Designing a nanobody against a Bradyrhizobium GreA/GreB family elongation factor

The target is a GreA/GreB family elongation factor from Bradyrhizobium, possibly a single domain of it.

Target sequence: MISDTTAWSSAVRLGCEVKFVEIGTSHLRRGRLVLPDETRTANCISVLSPIGTALLGLGPGQSIRWTERGRERSLAVLEVRASGVSPQT

Starting nanobody: QVQLVESGGGLVQPRGSLRLSCAASGFIRYVVLLSWYRQAPGKEREMVSTIILGDGRTNYSDSVKGRFTISRDNAKNTVYLHMNSLKPEDTAVYYCNAISPSDNPWGQGTQVTVSS

Predicted starting complex, target first:
């Protein structure tokens, strides 16, 4: 679980590592949400990118649909891990 | 270790209907979504429909919108694809796929043949 003070919160936020899938594919993707100037490392997703923006605020099992350049896109969150070491219970 | 078993395929005439079943068993607690895909001979496997188990949202490819409906029966751990107004172009092996944080299993497929 997350820390005792926020034990039930699992929404995607800046710094979280997220597993997700774009609907219509069978390929799981994984990345950490970062500020745009921090995208130099592998598996970073800018919070200002279309995917990063769509992920913010979603929890495991939630999905979002949006339109990008006339195309409908949709993704579902599979897992959210908070930044740093997971709390021990 | 989720196992998926498709059933309900067969030979059907154009404009006919068919219902496919995808029964899930094993470690199904963490499955986030279930999808139907299909693959016709000589073609790439393509998504047909998806249901998100947590919020009930559904998605359909443009080729099946208005004709196919995906649904679920939680008591039976089964997802259905109700296919109406079938066309010869719908002929394919239909596969069920589940996605969880750690597992992405496929069923073995069920053949649907729409006579021409």
């Amino acid at each position: 679980m997350i820390s005792d003070t926020t034990a039930w919160s699992s929404a995607v936020r800046l710094g979280c590592e997220v597993k997700f899938v774009e609907i219509g594919t069978s390929h799981l993707r994984r990345g950490r949400l970062v500020l745009p100037d921090e995208t130099r490392t592998a598996n970073c997703i800018s919070v200002l990118s279309p995917i990063g923006t769509a992920l913010l605020g979603l929890g495991p099992g939630q999905s979002i649909r949006w339109t990008e350049r006339g195309r409908e896109r949709s993704l579902a969150v599979l897992e959210v891990r908070a930044s740093g070491v997971s709390p021990q219970t | 270790q989720v196992q998926l078993v498709e059933s309900g395929g067969g030979l059907v005439q154009p404009r006919g209907s068919l219902r496919l079943s995808c029964a899930a068993s094993g470690f199904i607690r963490y499955v986030v979504l279930l999808s139907w895909y299909r693959q016709a001979p000589g073609k790439e496997r393509e998504m047909v429909s998806t249901i998100i188990l947590g919020d009930g949202r559904t998605n359909y490819s443009d080729s099946v919108k208005g004709r196919f409906t995906i649904s679920r029966d939680n008591a039976k751990n089964t997802v259905y694809l109700h296919m109406n107004s079938l066309k010869p172009e719908d002929t394919a092996v239909y596969y069920c796929n589940a996605i969880s944080p750690s597992d992405n299993p496929w069923g073995q497929g069920t053949q649907v043949t729409v006579s021409s």

The site spans target strands around V21, S63, R65 and L78, plus the loops holding I23 to L28 and P60. Numbering is sequential along each chain, not by an antibody scheme. All structures and binding effects here are computed, and none is measured. Each step makes replacements in the current lead, initially the starting nanobody, and is compared with it.

1. With R to I at position 57, I to M at 99 and P to I at 101, is the binder stronger or weaker? Much weaker, by prediction, and it is not kept. The binder's I99 packs against target V21, L28 and L78, while its P101 meets L78 and hydrogen-bonds through its backbone to K19. The variant has no reliable pose, perhaps because this CDR3 patch is disturbed.

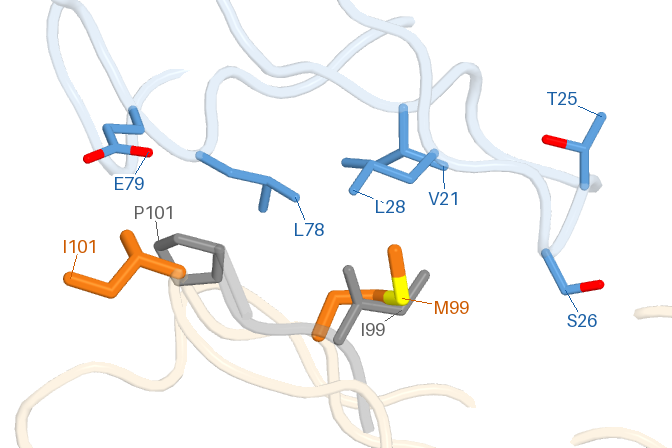
I to M at 99 and P to I at 101 near target V21, L28 and L78, with old side chains gray, new ones orange and target residues blue. Dashes in these pictures mark polar contacts in a single prediction; the text follows the consensus of the predictions, so the two can differ.

2. Would you expect I to L at position 99 and S to T at 100 to destabilise the complex? Yes, the modelled loss is large, and the lead stays. The binder's S100 only grazes target L28 and L78, so suspicion falls on position 99, where leucine keeps the hydrophobicity but moves the branch. No dependable pose emerges.

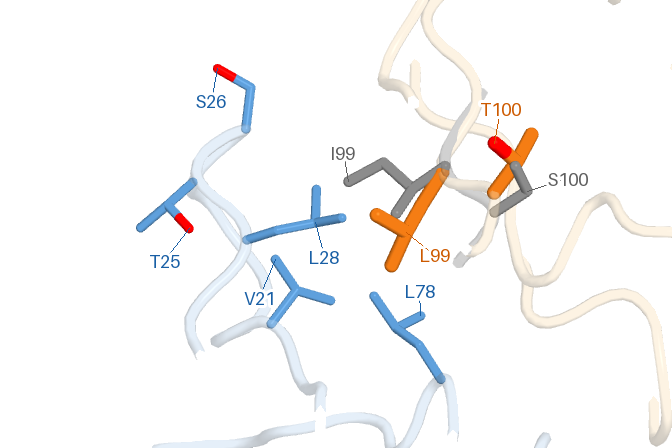
I to L at 99 and S to T at 100, laid onto the earlier pose, near target V21, L28 and L78.

3. What do R to K at position 57, T to L at 58 and S to D at 100 do to binding? They enhance it in the prediction, giving a new lead. The pose shifts, and the binder's K57 hydrogen-bonds to the backbone of target S63, a residue the arginine hardly reached. The binder's L58 retains the backbone bond to target R65, and its D100 stays peripheral. The credit is shared.

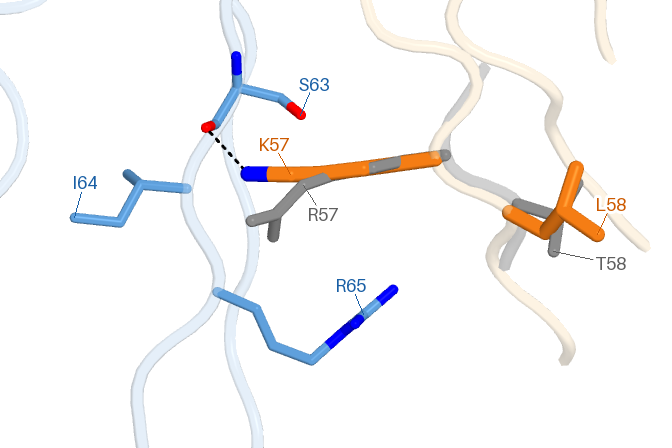
R to K at 57 and T to L at 58 beside target S63, I64 and R65.

4. If I introduce I to Q at position 52 and N to L at 97, does binding go down? Yes, predicted binding drops sharply, and both are discarded. The binder's I52 rests on target S63, while its N97 just brushes target S26. A longer, polar glutamine may fit poorly, but without a credible pose the cause is uncertain.

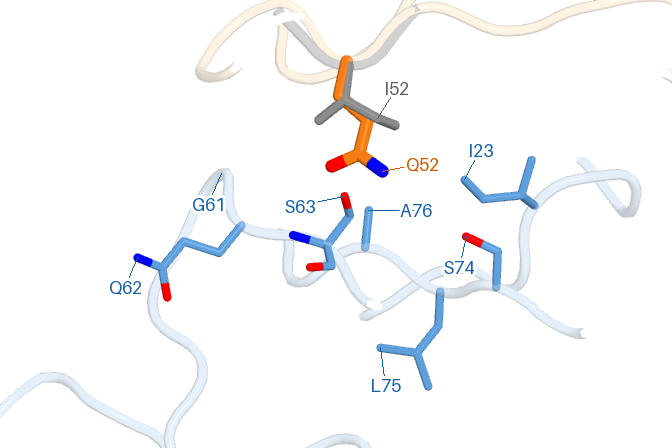
I to Q at 52, laid onto the earlier pose, near target I23, S63 and A76.

5. Does G to S at position 54 make a stronger or weaker binder? Weaker, as modelled, so glycine stays. Serine turns a faint contact with target G61 into packing and a hydrogen bond to its backbone. However, the binder's P101 loses its packing on target E79, so the local gain may carry a distant cost.

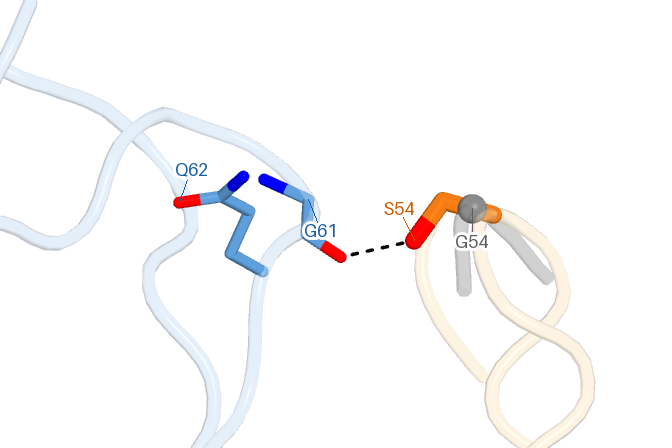
G to S at 54 beside target G61 and Q62.

6. Should N to S at position 59 and I to L at 99 destabilise the complex? Yes, the prediction is far worse, and the lead holds. The binder's N59 packs on target I23 and hydrogen-bonds to R65, which a shorter serine might not reach. Leucine at 99 again accompanies the loss of a trustworthy pose.

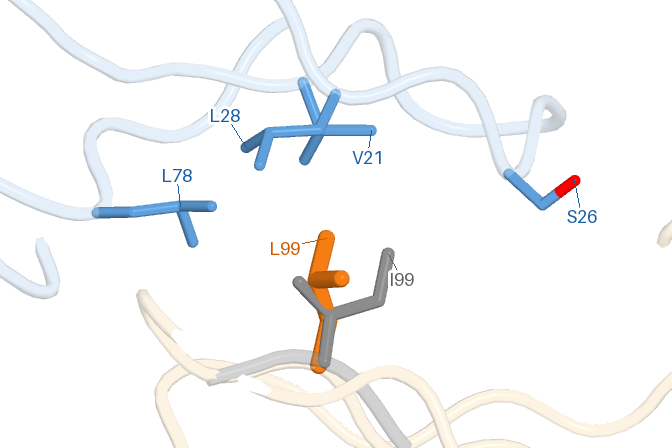
I to L at 99 among target V21, S26, L28 and L78.

7. How does binding respond to L to Y at position 33, G to S at 54 and D to T at 55? Computed binding is greatly reduced, with no settled pose, and none is kept. The binder's D55 hydrogen-bonds to the side chain and backbone of target S63, and its L33 lies near target V21, I23 and A76. Serine at 54 alone preserves a pose, which points toward tyrosine's bulk or the missing aspartate.

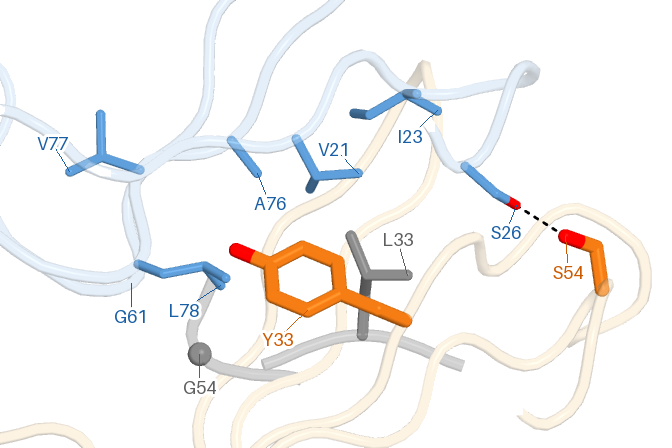
L to Y at 33 and G to S at 54 near target V21, I23, G61 and A76.

8. If I make I to V at position 52, does binding fall? No, it is predicted to rise, and this becomes the current lead. Valine still packs on target S63, and the binder's L33 now packs against target V21 and A76. Removing a methyl group may let the surfaces sit closer.

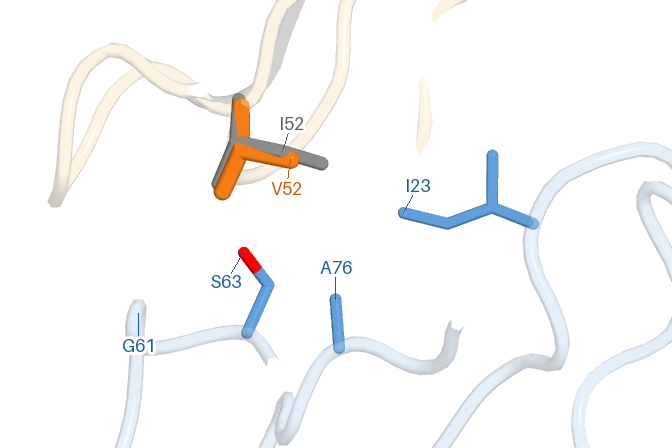
I to V at 52 near target I23, S63 and A76.

9. Would T to I at position 50 and N to W at 59 give a stronger or weaker binder? Far weaker in the model, so the lead is unchanged. Both original residues pack on target I23, and the binder's N59 also hydrogen-bonds to target R65 and S74. Larger side chains may crowd this spot, and no convincing pose is found.

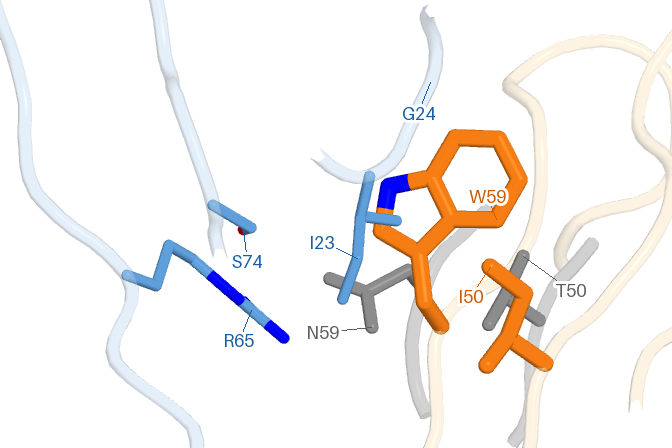
T to I at 50 and N to W at 59 near target I23, R65 and S74.

10. Would you expect K to L at position 57 to destabilise the complex? Yes, it is predicted to be less stable, and lysine stays. Leucine packs on target R65 but has no side-chain donor for the backbone of target S63. The binder's L33 also loses its packing on target V21 and A76. The new contact apparently does not compensate.

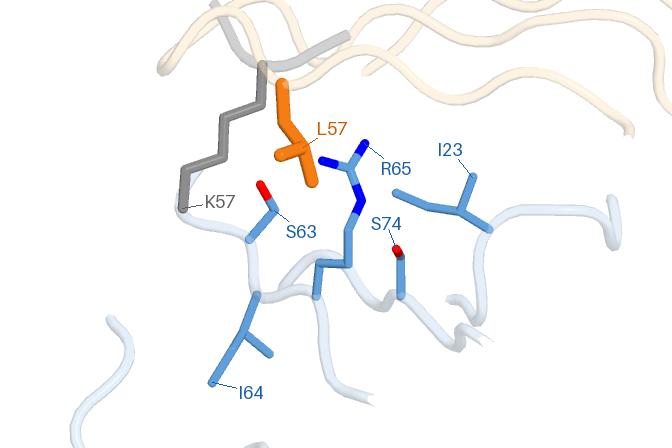
K to L at 57 beside target S63, I64 and R65.

11. What follows for binding from L to D at position 33, K to R at 57 and D to G at 100? A large computed reduction, with no reliable pose, so the lead remains. The starting nanobody has a pose with arginine at 57, and position 100 makes little contact. The likeliest trouble is a charge replacing the binder's L33 against nonpolar target V21, I23 and A76.

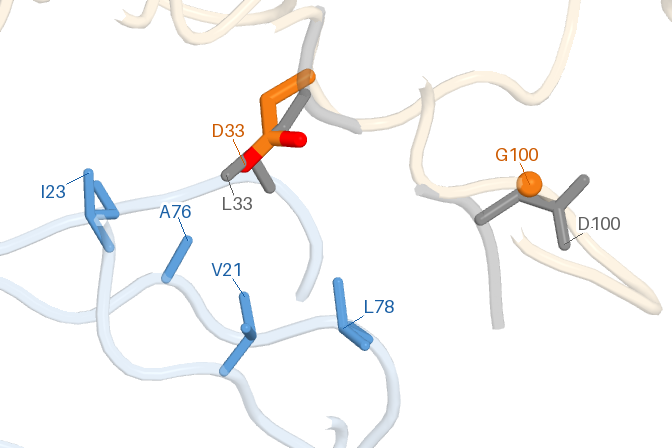
L to D at 33 and D to G at 100, laid onto the earlier pose, near target V21, I23, A76 and L78.

12. If I try L to F at position 33 and L to I at 58, does binding go down? Yes, steeply in the prediction, and neither is kept. An aromatic ring may not fit where the binder's L33 meets target V21, I23 and A76. Isoleucine could in principle keep the backbone bond to target R65, but no dependable pose is available to show it.

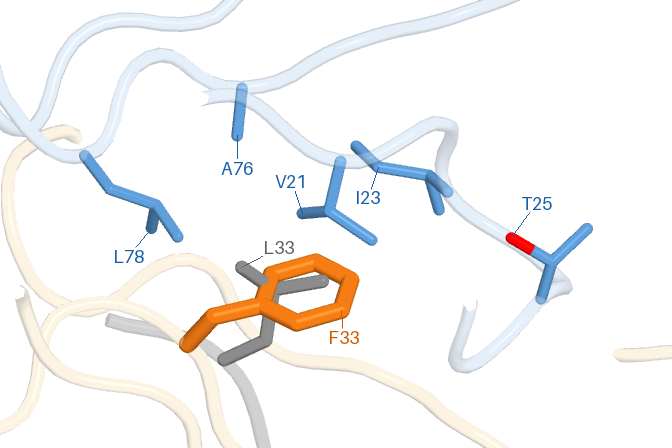
L to F at 33 facing target V21, I23 and A76.

13. With L to W at position 58, N to D at 59 and D to W at 100, is the binder stronger or weaker? Much weaker, as computed, and the lead stands. Aspartate might seem to suit target R65, but it lacks the amide donor of the binder's N59, which bonds to R65 and S74. With bulky tryptophans added and no credible pose, the blame cannot be assigned.

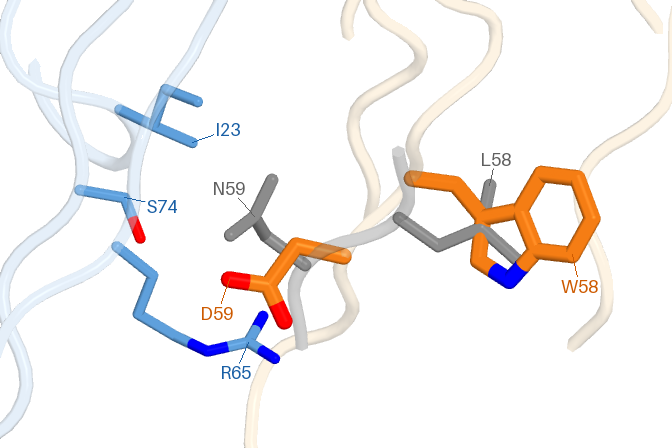
L to W at 58 and N to D at 59 near target I23, R65 and S74.

14. Should K to L at position 57 and L to T at 58 destabilise the complex? Yes, markedly in the model, so both are dropped. The contact changes of step 10 recur, and the binder's N59 also loses its bond to target R65, though its V32 gains packing on target G61. The backbone bond from 58 to target R65 survives. The loss exceeds that of step 10, suggesting that leucine at 58 helps, perhaps by positioning its neighbour.

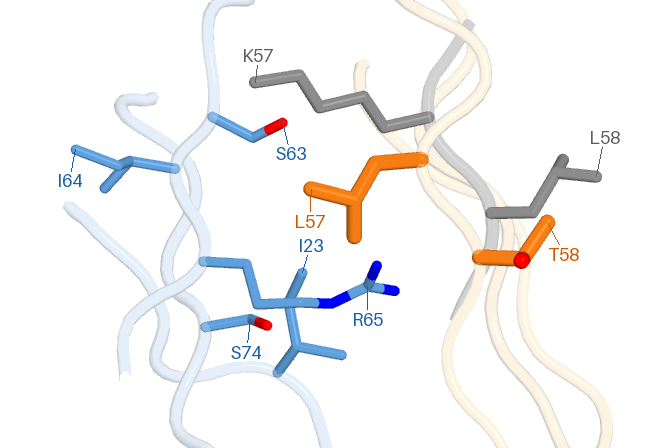
K to L at 57 and L to T at 58 beside target S63, R65 and S74.

15. What do T to A at position 50, G to R at 54 and N to F at 59 mean for binding? It is predicted to be greatly reduced, and the lead is retained. Alanine offers target I23 less surface, phenylalanine cannot replace the hydrogen bonds to target R65 and S74, and arginine adds bulk near target G61. Any of these could explain why no pose holds.

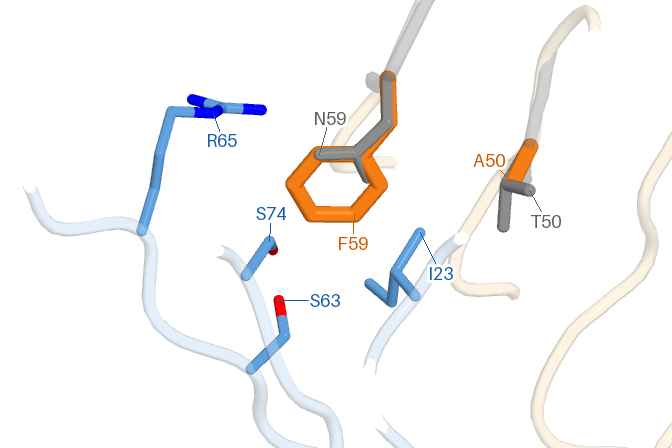
T to A at 50 and N to F at 59, laid onto the earlier pose, near target I23, R65 and S74.

16. If I introduce G to K at position 54 and N to S at 104, does binding drop? No, modelled binding goes up, making a new lead. The binder's K54 packs on target G61 and hydrogen-bonds to the backbone of P60. Its S104 keeps the bond to the backbone of target S26 but gives up packing on L28, and its L33 eases off target V21 and A76. Lysine's reach may outweigh these losses, though neither replacement is tested alone.

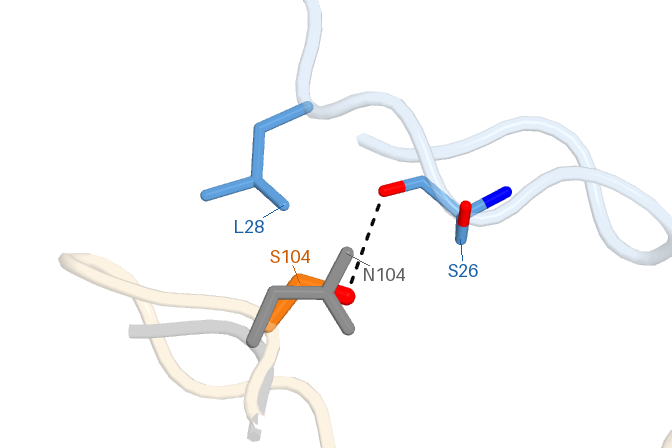
N to S at 104 beside target S26 and L28.

17. Do L to F at position 33, T to L at 50 and D to E at 103 make a stronger or weaker binder? Far weaker by prediction, and none is kept. The binder's L33 and D103 make only light contact, while its T50 packs on target I23. Enlarging both 33 and 50 may crowd I23, but the pose is too uncertain to tell.

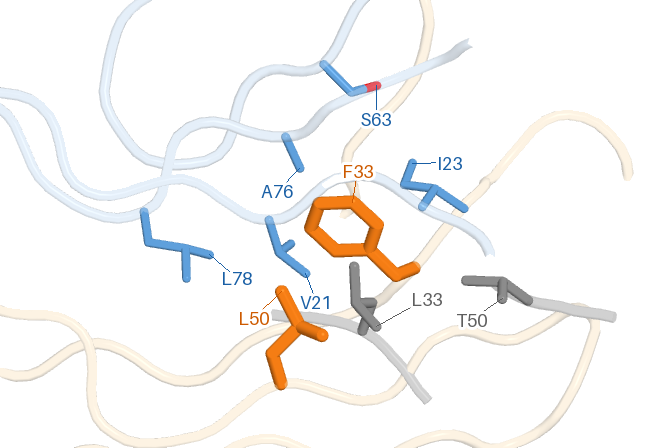
L to F at 33 and T to L at 50 near target V21, I23 and A76.

The best design comes from step 16 and also carries the replacements of steps 3 and 8. It is predicted to bind far better than the start, with a confidently modelled interface.

Final nanobody: QVQLVESGGGLVQPRGSLRLSCAASGFIRYVVLLSWYRQAPGKEREMVSTIVLKDGKLNYSDSVKGRFTISRDNAKNTVYLHMNSLKPEDTAVYYCNAIDPSDSPWGQGTQVTVSS

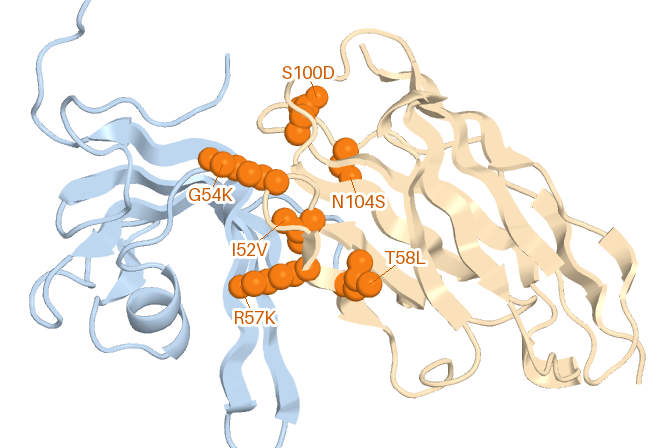
The final complex, with the target pale blue, the binder pale orange and side chains that differ from the start as orange spheres.

The predictions favor a binder that pairs compact hydrophobic packing with hydrogen bonds to the target's backbone. In CDR3, I99 covers target V21, S26, L28 and L78, P101 meets target K19, L78 and E79, and a small polar S104 bonds to target S26. The binder's V32 adds packing on target L78, while its framework Y37, M47 and W106 hold the target's G24 to S26 loop.

In CDR2, the predictions favor a small branched valine at 52, aspartate at 55 and lysine at 57 against target S63, and lysine at 54 reaching target P60. They also favor leucine at 58 beside target R65, with threonine at 50 and asparagine at 59 on target I23.

They disfavor serine at 54 and leucine at 57, despite the new contacts each makes. Aromatic or acidic residues at 33 and replacements at 50, 59 or 99 also look best avoided, although that evidence comes only from combined changes.